Student: The target is a head-tail adaptor protein from Microbacteriaceae, and the site mixes aromatic rings, positive charges and exposed backbone. How does a small binder cover the greasy parts while satisfying the polar groups it takes away from water?

The target sequence is: MTARYEPIVIRRAVEVFNPDGDPVGTDWADHLTLSGKFAPSNPSEALEVGKNTVITGGTVYARDLPARPDITSNDRARVRGVEYPIDGEVGAWLRQSTWAVQFAIKAAI

The starting 88-residue minibinder is: QTMAEAFLEKFPELYEKFVEARKNGKMDFPEMAEEVLKAVASANKTGLSPRDIKFDIGEFLHGNRVLLGNKEAWREAAVDFFEELEQQ

Here is the predicted structure of the unmutated complex.
């Protein structure tokens, strides 16, 4: 079974301000969307397509991006409707003539 | 020596390790890809960087994980993968 590209939404924290311009908290907003391959570390999660699954970790691969993706380790990734923290540094580099990105996710705690 | 040939020299060790990883429900594809890269890097004549090859191996390992348990099928898939890589 070959893994398919799927939407992976990068979420980024934004500061929330009151009408007087004072910071009052943090919200999360959609920052960008990757078309990528999601490789969960638990193989049973990968074999149960279409079921609600608990993902405890995994790797995101994306390639053929036209520009360097603005993704940082402080962002979150939403995969199949579930939001996970990014684990560690986000690798981004020119692979031939387009950008590739690779990063890990960890379970929401 | 080609990367496919270098891979085959390490195939018995790598296969057994990856079958065990699948059986235990823990497949760290970047770590697995690094192990495969170490086996084939000295035979790399493709012009691709080690990072590019590791990325491609990681995608291959994930995409063909269901073949782990069928030794001949997985070996054939891996050989085909490296032969295709070498034609770039």
């Amino acid at each position: 079974m070959t893994a398919r590209y799927e939407p992976i939404v990068i979420r980024r924290a934004v500061e929330v301000f009151n009408p007087d311009g004072d910071p009052v908290g943090t919200d999360w907003a959609d920052h960008l969307t990757l078309s990528g391959k999601f490789a969960p570390s638990n193989p049973s999660e990968a074999l149960e397509v279409g079921k609600n699954t608990v993902i405890t970790g995994g790797t995101v691969y994306a390639r053929d991006l036209p520009a360097r993706p603005d993704i940082t380790s402080n962002d979150r990734a939403r995969v199949r409707g579930v939001e996970y923290p990014i684990d560690g540094e986000v690798g981004a580099w020119l692979r031939q003539s387009t950008w590739a990105v690779q990063f890990a996710i960890k379970a929401a705690i | 020596q080609t990367m496919a040939e270098a891979f085959l020299e390490k195939f018995p060790e790598l296969y057994e390790k990856f079958v065990e990883a699948r059986k235990n429900g823990k497949m760290d594809f970047p770590e697995m890809a690094e192990e495969v890269l170490k086996a084939v890097a000295s035979a790399n004549k493709t012009g691709l960087s080690p990072r590019d090859i590791k990325f491609d191996i990681g995608e291959f390992l994930h995409g063909n994980r269901v073949l782990l348990g069928n030794k001949e099928a997985w070996r054939e898939a891996a050989v085909d993968f490296f032969e295709e890589l070498e034609q770039q």

Tutor: Every structure here is a prediction, and effects on binding are computed from those complexes rather than measured. At the start, the binder's third helix sets Phe55 among the target's Tyr61, Arg63 and Trp93, with Asp56 and Glu59 pairing with target arginines. The binder's second helix and the loop before it meet the target around Ala39 and Ser41. Each mutant is made from the incumbent, the best design so far, and substitutions are always in the binder.

Student: What does Arg22Tyr/Phe29Trp/Asp80Glu do?

Tutor: The modelled interface improves greatly, and this becomes the incumbent. In the first helix, Arg22 has no lasting partner, whereas Tyr22 rests against target Pro43. In the second, Trp29 keeps the phenylalanine's contact with target Ala39 and adds hydrogen bonding to the backbone of Ala39 and Pro40; an indole has an NH donor that a phenyl ring lacks. Binder Met27 also settles against target Ser41, while position 80 stays out of contact. The new rings probably explain the gain, though neither is tested alone.

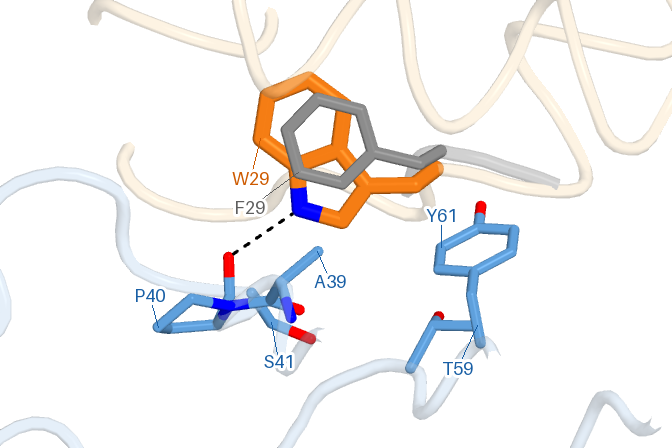
Phe29Trp near target Ala39, Pro40 and Ser41, with the old side chain gray, the new one orange and target residues blue. Dashes in these pictures mark polar contacts in a single prediction; a bond that most other predictions lack is treated as absent in the text.

Student: What about Gly25Phe/Trp29Ile/Phe55Tyr?

Tutor: It is predicted to be very damaging. The mutant cannot be placed reliably on the target, so explanations are inferences from the incumbent's contacts. Isoleucine removes the indole donor, tyrosine brings a hydroxyl into Phe55's close surroundings, and a bulky ring replaces a loop glycine that grazes target Ser41 to Pro43.

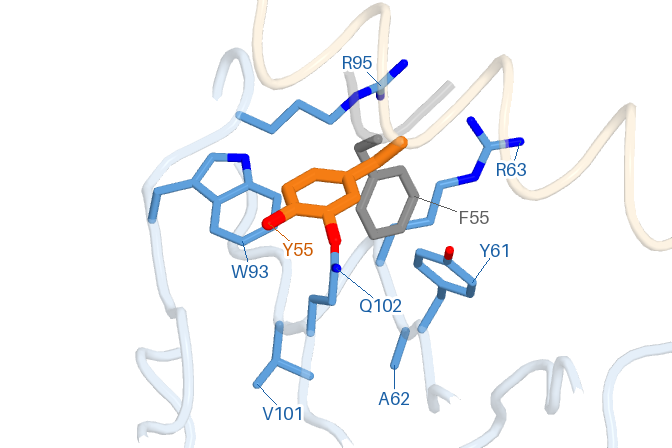
Phe55Tyr among target Tyr61, Arg63, Trp93 and Gln102.

Student: And Pro30Leu/Arg51Phe/Phe55Thr?

Tutor: This mutant is far less likely to bind, by the model, and has no dependable placement. In the incumbent, Pro30 touches target Thr59, and Arg51 lies against target Trp93. Both are replaced, and threonine is probably too small to span the surface that Phe55 covers.

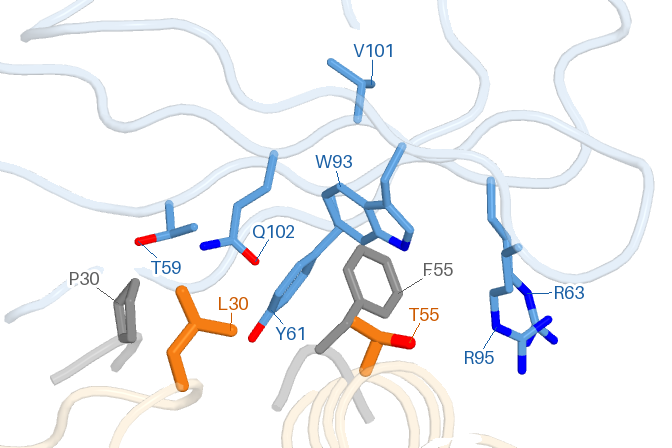
Phe55Thr and Pro30Leu with target Thr59, Tyr61 and Trp93.

Student: How does Met27Gln/Pro30Trp/Glu59Lys fare?

Tutor: It is expected to hurt badly, and no clear binding arrangement emerges. Glu59 forms a salt bridge with target Arg63, so lysine plausibly turns attraction into repulsion. Tryptophan may also be too large for the proline's place beside target Thr59.

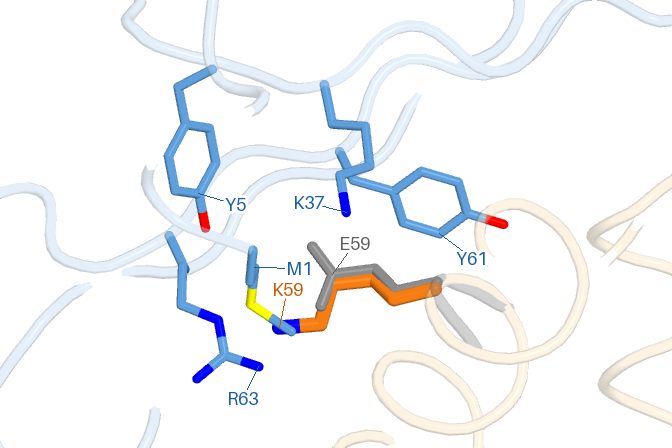
Glu59Lys laid onto the earlier design's pose, near target Lys37, Tyr61 and Arg63.

Student: What happens with Met27Ile/Trp29Ser/Leu48Arg?

Tutor: The modelled interface deteriorates sharply, leaving the new contacts unknown. Serine is unlikely to reach the target backbone as Trp29 does. The loop residue Leu48 only brushes target Arg95, but an arginine there could bring like charges together.

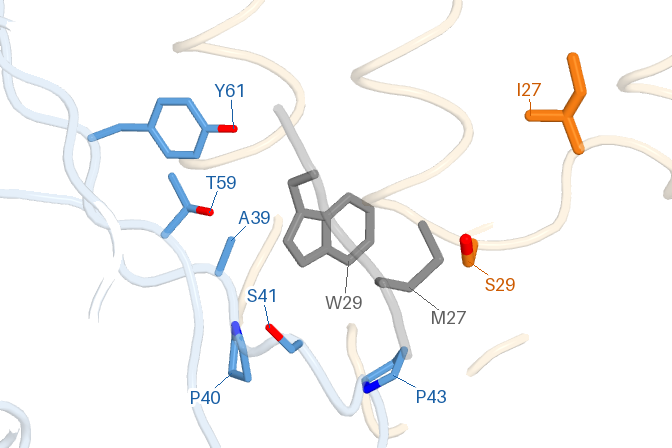
Trp29Ser and Met27Ile overlaid on the earlier pose, beside target Ala39, Pro40, Ser41 and Pro43.

Student: What is the prediction for Phe55Tyr/Glu59Asn?

Tutor: The pair is predicted to destabilize the complex severely, with no trustworthy structure. Asparagine is shorter than glutamate and neutral, so it cannot keep the salt bridge to target Arg63. The tyrosine hydroxyl may add a cost if it is buried without a partner.

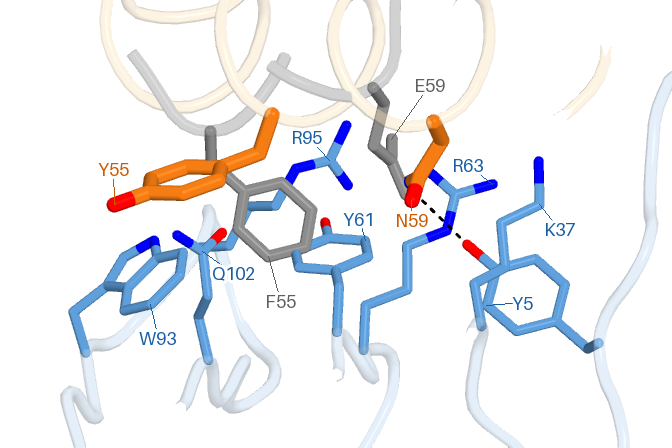
Phe55Tyr and Glu59Asn with target Lys37, Tyr61, Arg63 and Trp93.

Student: And Pro30Thr/Asp52Gln?

Tutor: By the model, binding is much less likely, and the binder's position is uncertain. Asp52, in the third helix, hydrogen-bonds to target Trp93 and has a backbone hydrogen bond with target Arg95. Glutamine's extra length may spoil that geometry, while losing Pro30 could alter the second helix where it meets target Thr59.

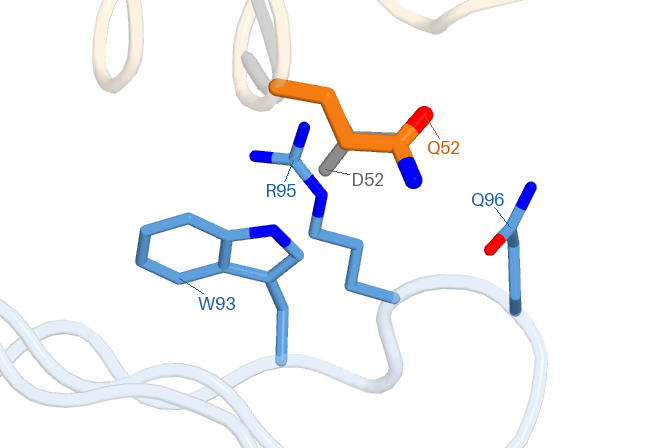
Asp52Gln placed on the earlier pose, near target Trp93, Arg95 and Gln96.

Student: What comes of Arg51Ile/Asp56Glu/Glu59Leu?

Tutor: It is predicted to be highly damaging, and yields no convincing complex. Asp56 bridges the target's Arg63 and Arg95; glutamate keeps the charge but carries it farther out. Leucine removes the neighbouring acid altogether, and isoleucine may not reach target Trp93 as Arg51 does.

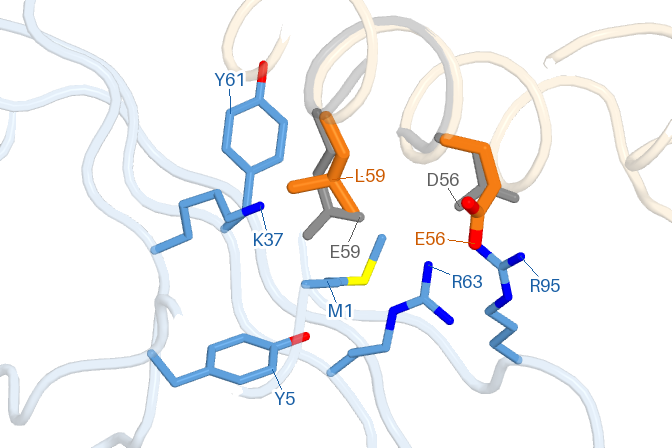
Glu59Leu and Asp56Glu on the earlier pose, with target Lys37, Arg63 and Arg95.

Student: How about Trp29Phe/Pro30Glu?

Tutor: That is expected to hurt a great deal, with no settled placement. Returning to phenylalanine gives up the hydrogen bonding to target Ala39 and Pro40. The starting design docks with Phe29, however, so I suspect that a charge in place of Pro30, beside target Thr59, contributes too.

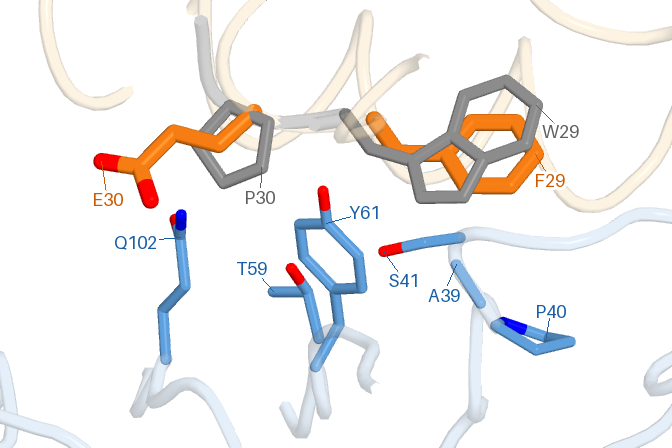
Trp29Phe and Pro30Glu near target Ala39, Pro40 and Thr59.

Student: What does Pro30Arg/Phe55Lys/Asp56Gln give?

Tutor: A large deterioration of the modelled interface, whose geometry is no longer defined. The mutant loses the ring between target Tyr61 and Trp93, along with the acid serving target Arg63 and Arg95. It also adds positive charges, which this basic surface probably repels.

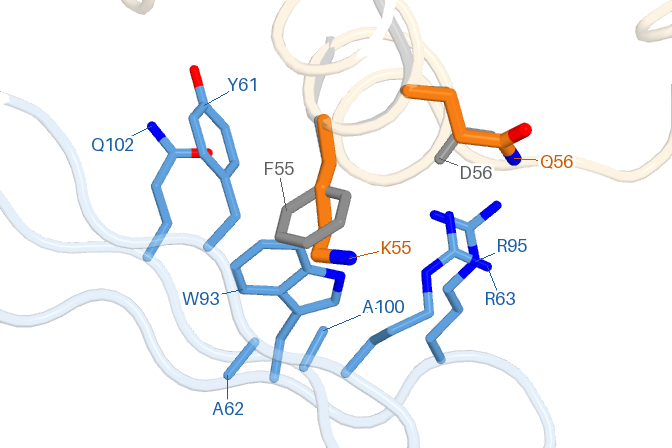
Phe55Lys and Asp56Gln superimposed on the earlier pose, among target Tyr61, Arg63, Trp93 and Arg95.

Student: And Arg51Pro/Phe55Tyr?

Tutor: These are predicted to destabilize the complex strongly, and no reliable contacts can be read. Both original residues touch target Trp93. Proline lacks arginine's reach and may distort the third helix, so the tyrosine's share is unclear.

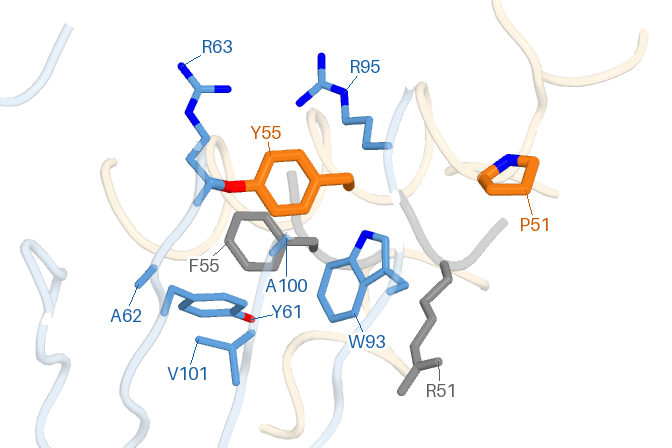
Phe55Tyr and Arg51Pro beside target Tyr61, Arg63 and Trp93.

Student: Where does Met27Gly/Arg51Leu/Glu59Asp land?

Tutor: It is far less likely to bind than the incumbent, by the model, which finds no firm orientation for it. Met27 pairs its backbone with that of target Ser41, and glycine could make this loop too flexible. Aspartate may fall short of target Arg63, while leucine changes the surface offered to target Trp93.

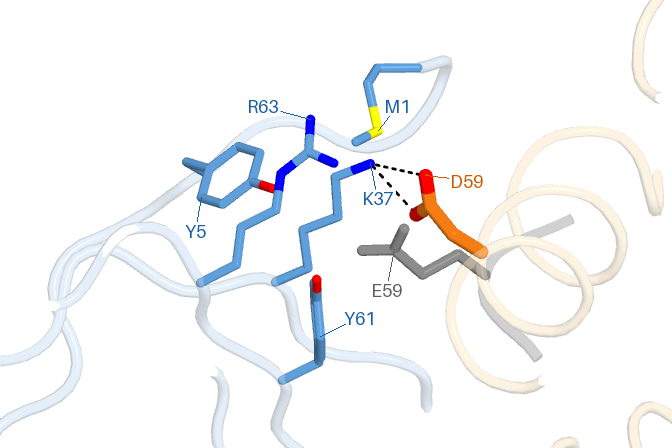
Glu59Asp with target Lys37, Tyr61 and Arg63.

Student: What about Arg51Leu/Phe55Ala/Glu59Asp?

Tutor: This combination is predicted to be severely damaging, and its docking is unresolved. It repeats two substitutions from the previous mutant and cuts Phe55 down to a methyl group, probably leaving a gap between target Tyr61 and Trp93.

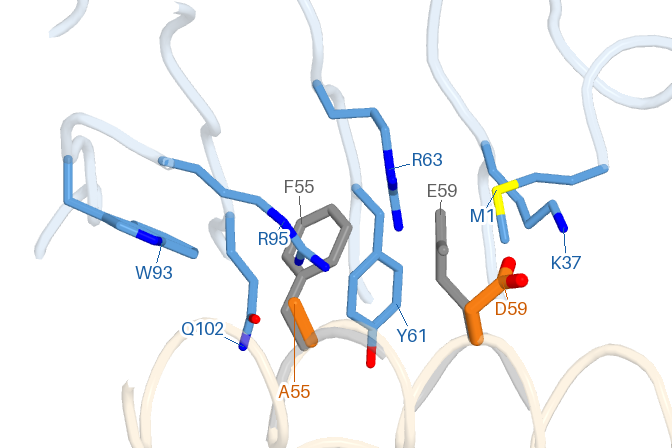
Phe55Ala and Glu59Asp laid onto the earlier pose, near target Tyr61, Arg63 and Trp93.

Student: How does Met27Ile/Trp29Met compare?

Tutor: The modelled interface deteriorates, though less drastically, and the incumbent stays. Ile27 preserves methionine's contacts with target Ser41 and Pro43, including the backbone pairing, which needs no particular side chain. Met29 touches target Ala39 and Tyr61, and binder Phe55 gains target Ala100, but the hydrogen bonding to Ala39 and Pro40 disappears. That suggests greasy contact alone does not replace the indole.

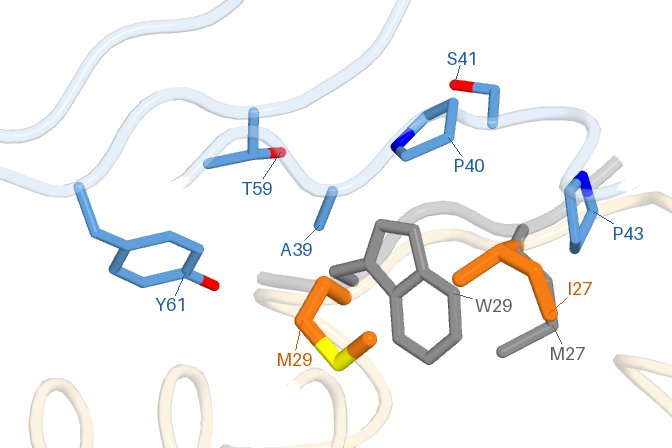
Trp29Met and Met27Ile with target Ala39, Pro40, Ser41 and Tyr61.

Student: What does Glu35Leu/Gly47Lys do?

Tutor: It is predicted to be advantageous, and both substitutions pass into the new incumbent. Neither position 35 in the second helix nor position 47 in the following loop has a steady target partner, before or after, and binder Met27 loses its contact with target Pro43. The contacts do not explain this gain.

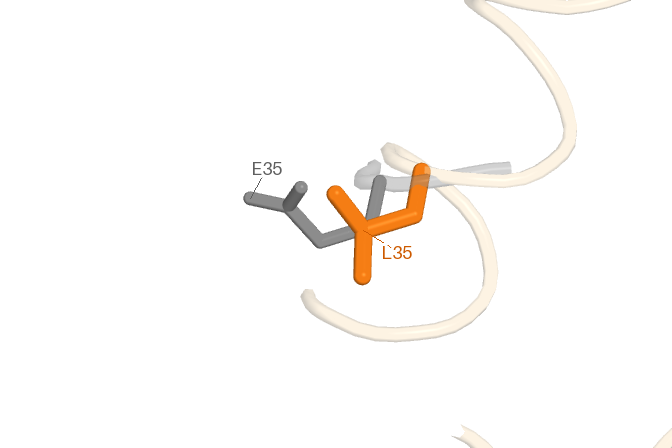
Glu35Leu, with no target residue near enough to be drawn.

Student: And Trp29Glu/Arg51Glu?

Tutor: They are expected to hurt greatly, and the binder has no credible placement. Glutamate cannot donate the indole's hydrogen bond to the target backbone, and it probably suits the face of target Trp93 less well than arginine does. A basic site need not welcome acids everywhere.

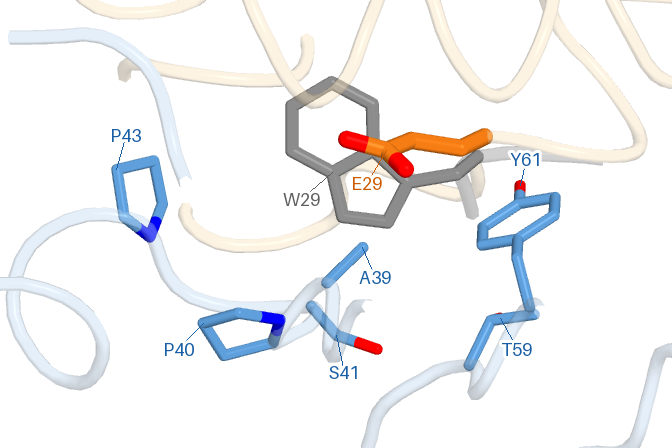
Trp29Glu near target Ala39, Pro40 and Ser41.

Student: What happens with Leu48Ala/Arg51Met/Phe55Tyr?

Tutor: Binding becomes much less likely, by the model, with no well-defined complex. The substitutions alter side chains that meet target Gln96, Trp93 and Tyr61. Every mutant carrying Tyr55 fares very poorly in the predictions, which suggests the hydroxyl fits badly, although it always comes with other changes.

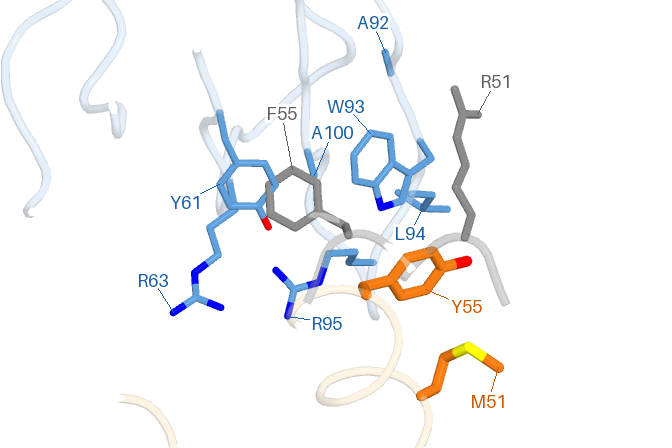
Phe55Tyr and Arg51Met among target Tyr61, Arg63, Trp93 and Arg95.

Student: What is the effect of Lys26Tyr/Arg65Ile?

Tutor: The pair is predicted to destabilize the complex and is not kept. Glancing contacts become closer ones, with Tyr26 in the loop against target Ser41 and Ile65 in the third helix against target Pro43. Binder Met27 regains Pro43 but loses a hydrogen bond and its packing with Ser41. The added contact may not repay that disturbance.

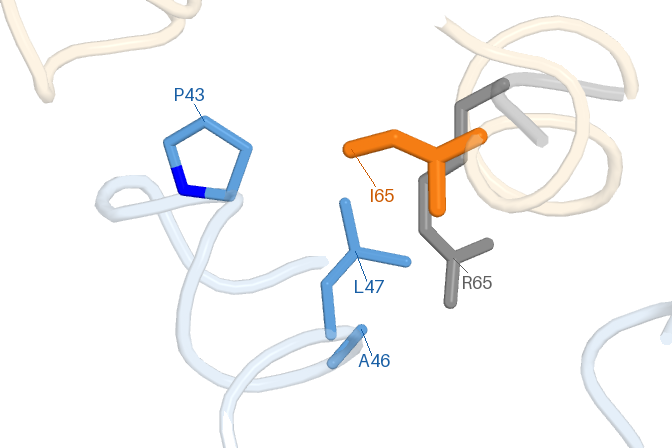
Arg65Ile beside target Pro43, Ala46 and Leu47.

Student: How about Ser42Pro/Gly63Asp/Trp74Phe?

Tutor: It is predicted to stabilize the complex, and becomes the incumbent. In the binder's third helix, Gly63 only skims target Thr2 and Ala3, whereas Asp63 lies against target Met1 and Lys37 and forms a salt bridge with the lysine. That charge pair is a plausible cause. Pro42 and Phe74, like the residues they replace, make no lasting target contact, but could act through the fold.

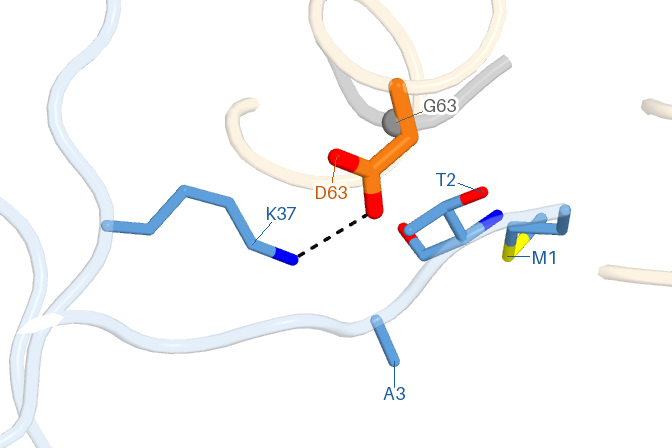
Gly63Asp with target Met1, Thr2, Ala3 and Lys37.

Student: Which design comes out best overall?

Tutor: This incumbent, which is far more likely to bind than the starting design, by the model, and has a confidently predicted interface. It carries Arg22Tyr/Phe29Trp/Glu35Leu/Ser42Pro/Gly47Lys/Gly63Asp/Trp74Phe/Asp80Glu.

Its sequence is: QTMAEAFLEKFPELYEKFVEAYKNGKMDWPEMAELVLKAVAPANKTKLSPRDIKFDIGEFLHDNRVLLGNKEAFREAAVEFFEELEQQ

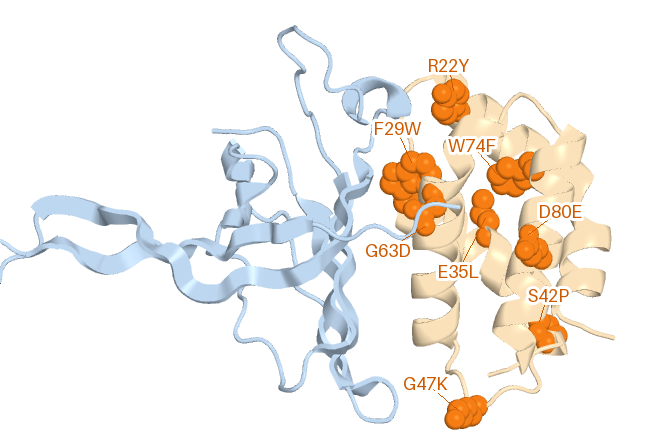
The whole final complex, with the target pale blue, the binder pale orange and side chains that differ from the start as orange spheres.

Student: So what does this target want from a binder?

Tutor: Along the target's Ala39 to Pro43, the predictions favor packing combined with hydrogen bonds to the backbone. Binder Trp29 supplies both, Tyr22 covers target Pro43, and the backbone at position 27 pairs with target Ser41, whether the side chain is methionine or isoleucine. The binder's compact Pro30 meets target Thr59, and its His62 meets target Ala39.

On the third helix, they favor a plain phenyl ring at 55, between target Tyr61 and Trp93, with binder Arg51 lying against that tryptophan and Asp52 hydrogen-bonding to it. Well-placed acids answer the positive charges: in the best design, Asp56 pairs with target Arg63 and Arg95, while Glu59 and Asp63 pair with target Lys37, and Glu59 also hydrogen-bonds to target Tyr5.

The predictions disfavor mutants that replace Trp29, Pro30 or Arg51, shrink Phe55 or give it a polar group, or change the length or charge of the acids at 52, 56 and 59. They also disfavor the mutant that gains packing while loosening the loop's hold on target Ser41. Because the substitutions always come in groups, each preference at a single position remains an inference.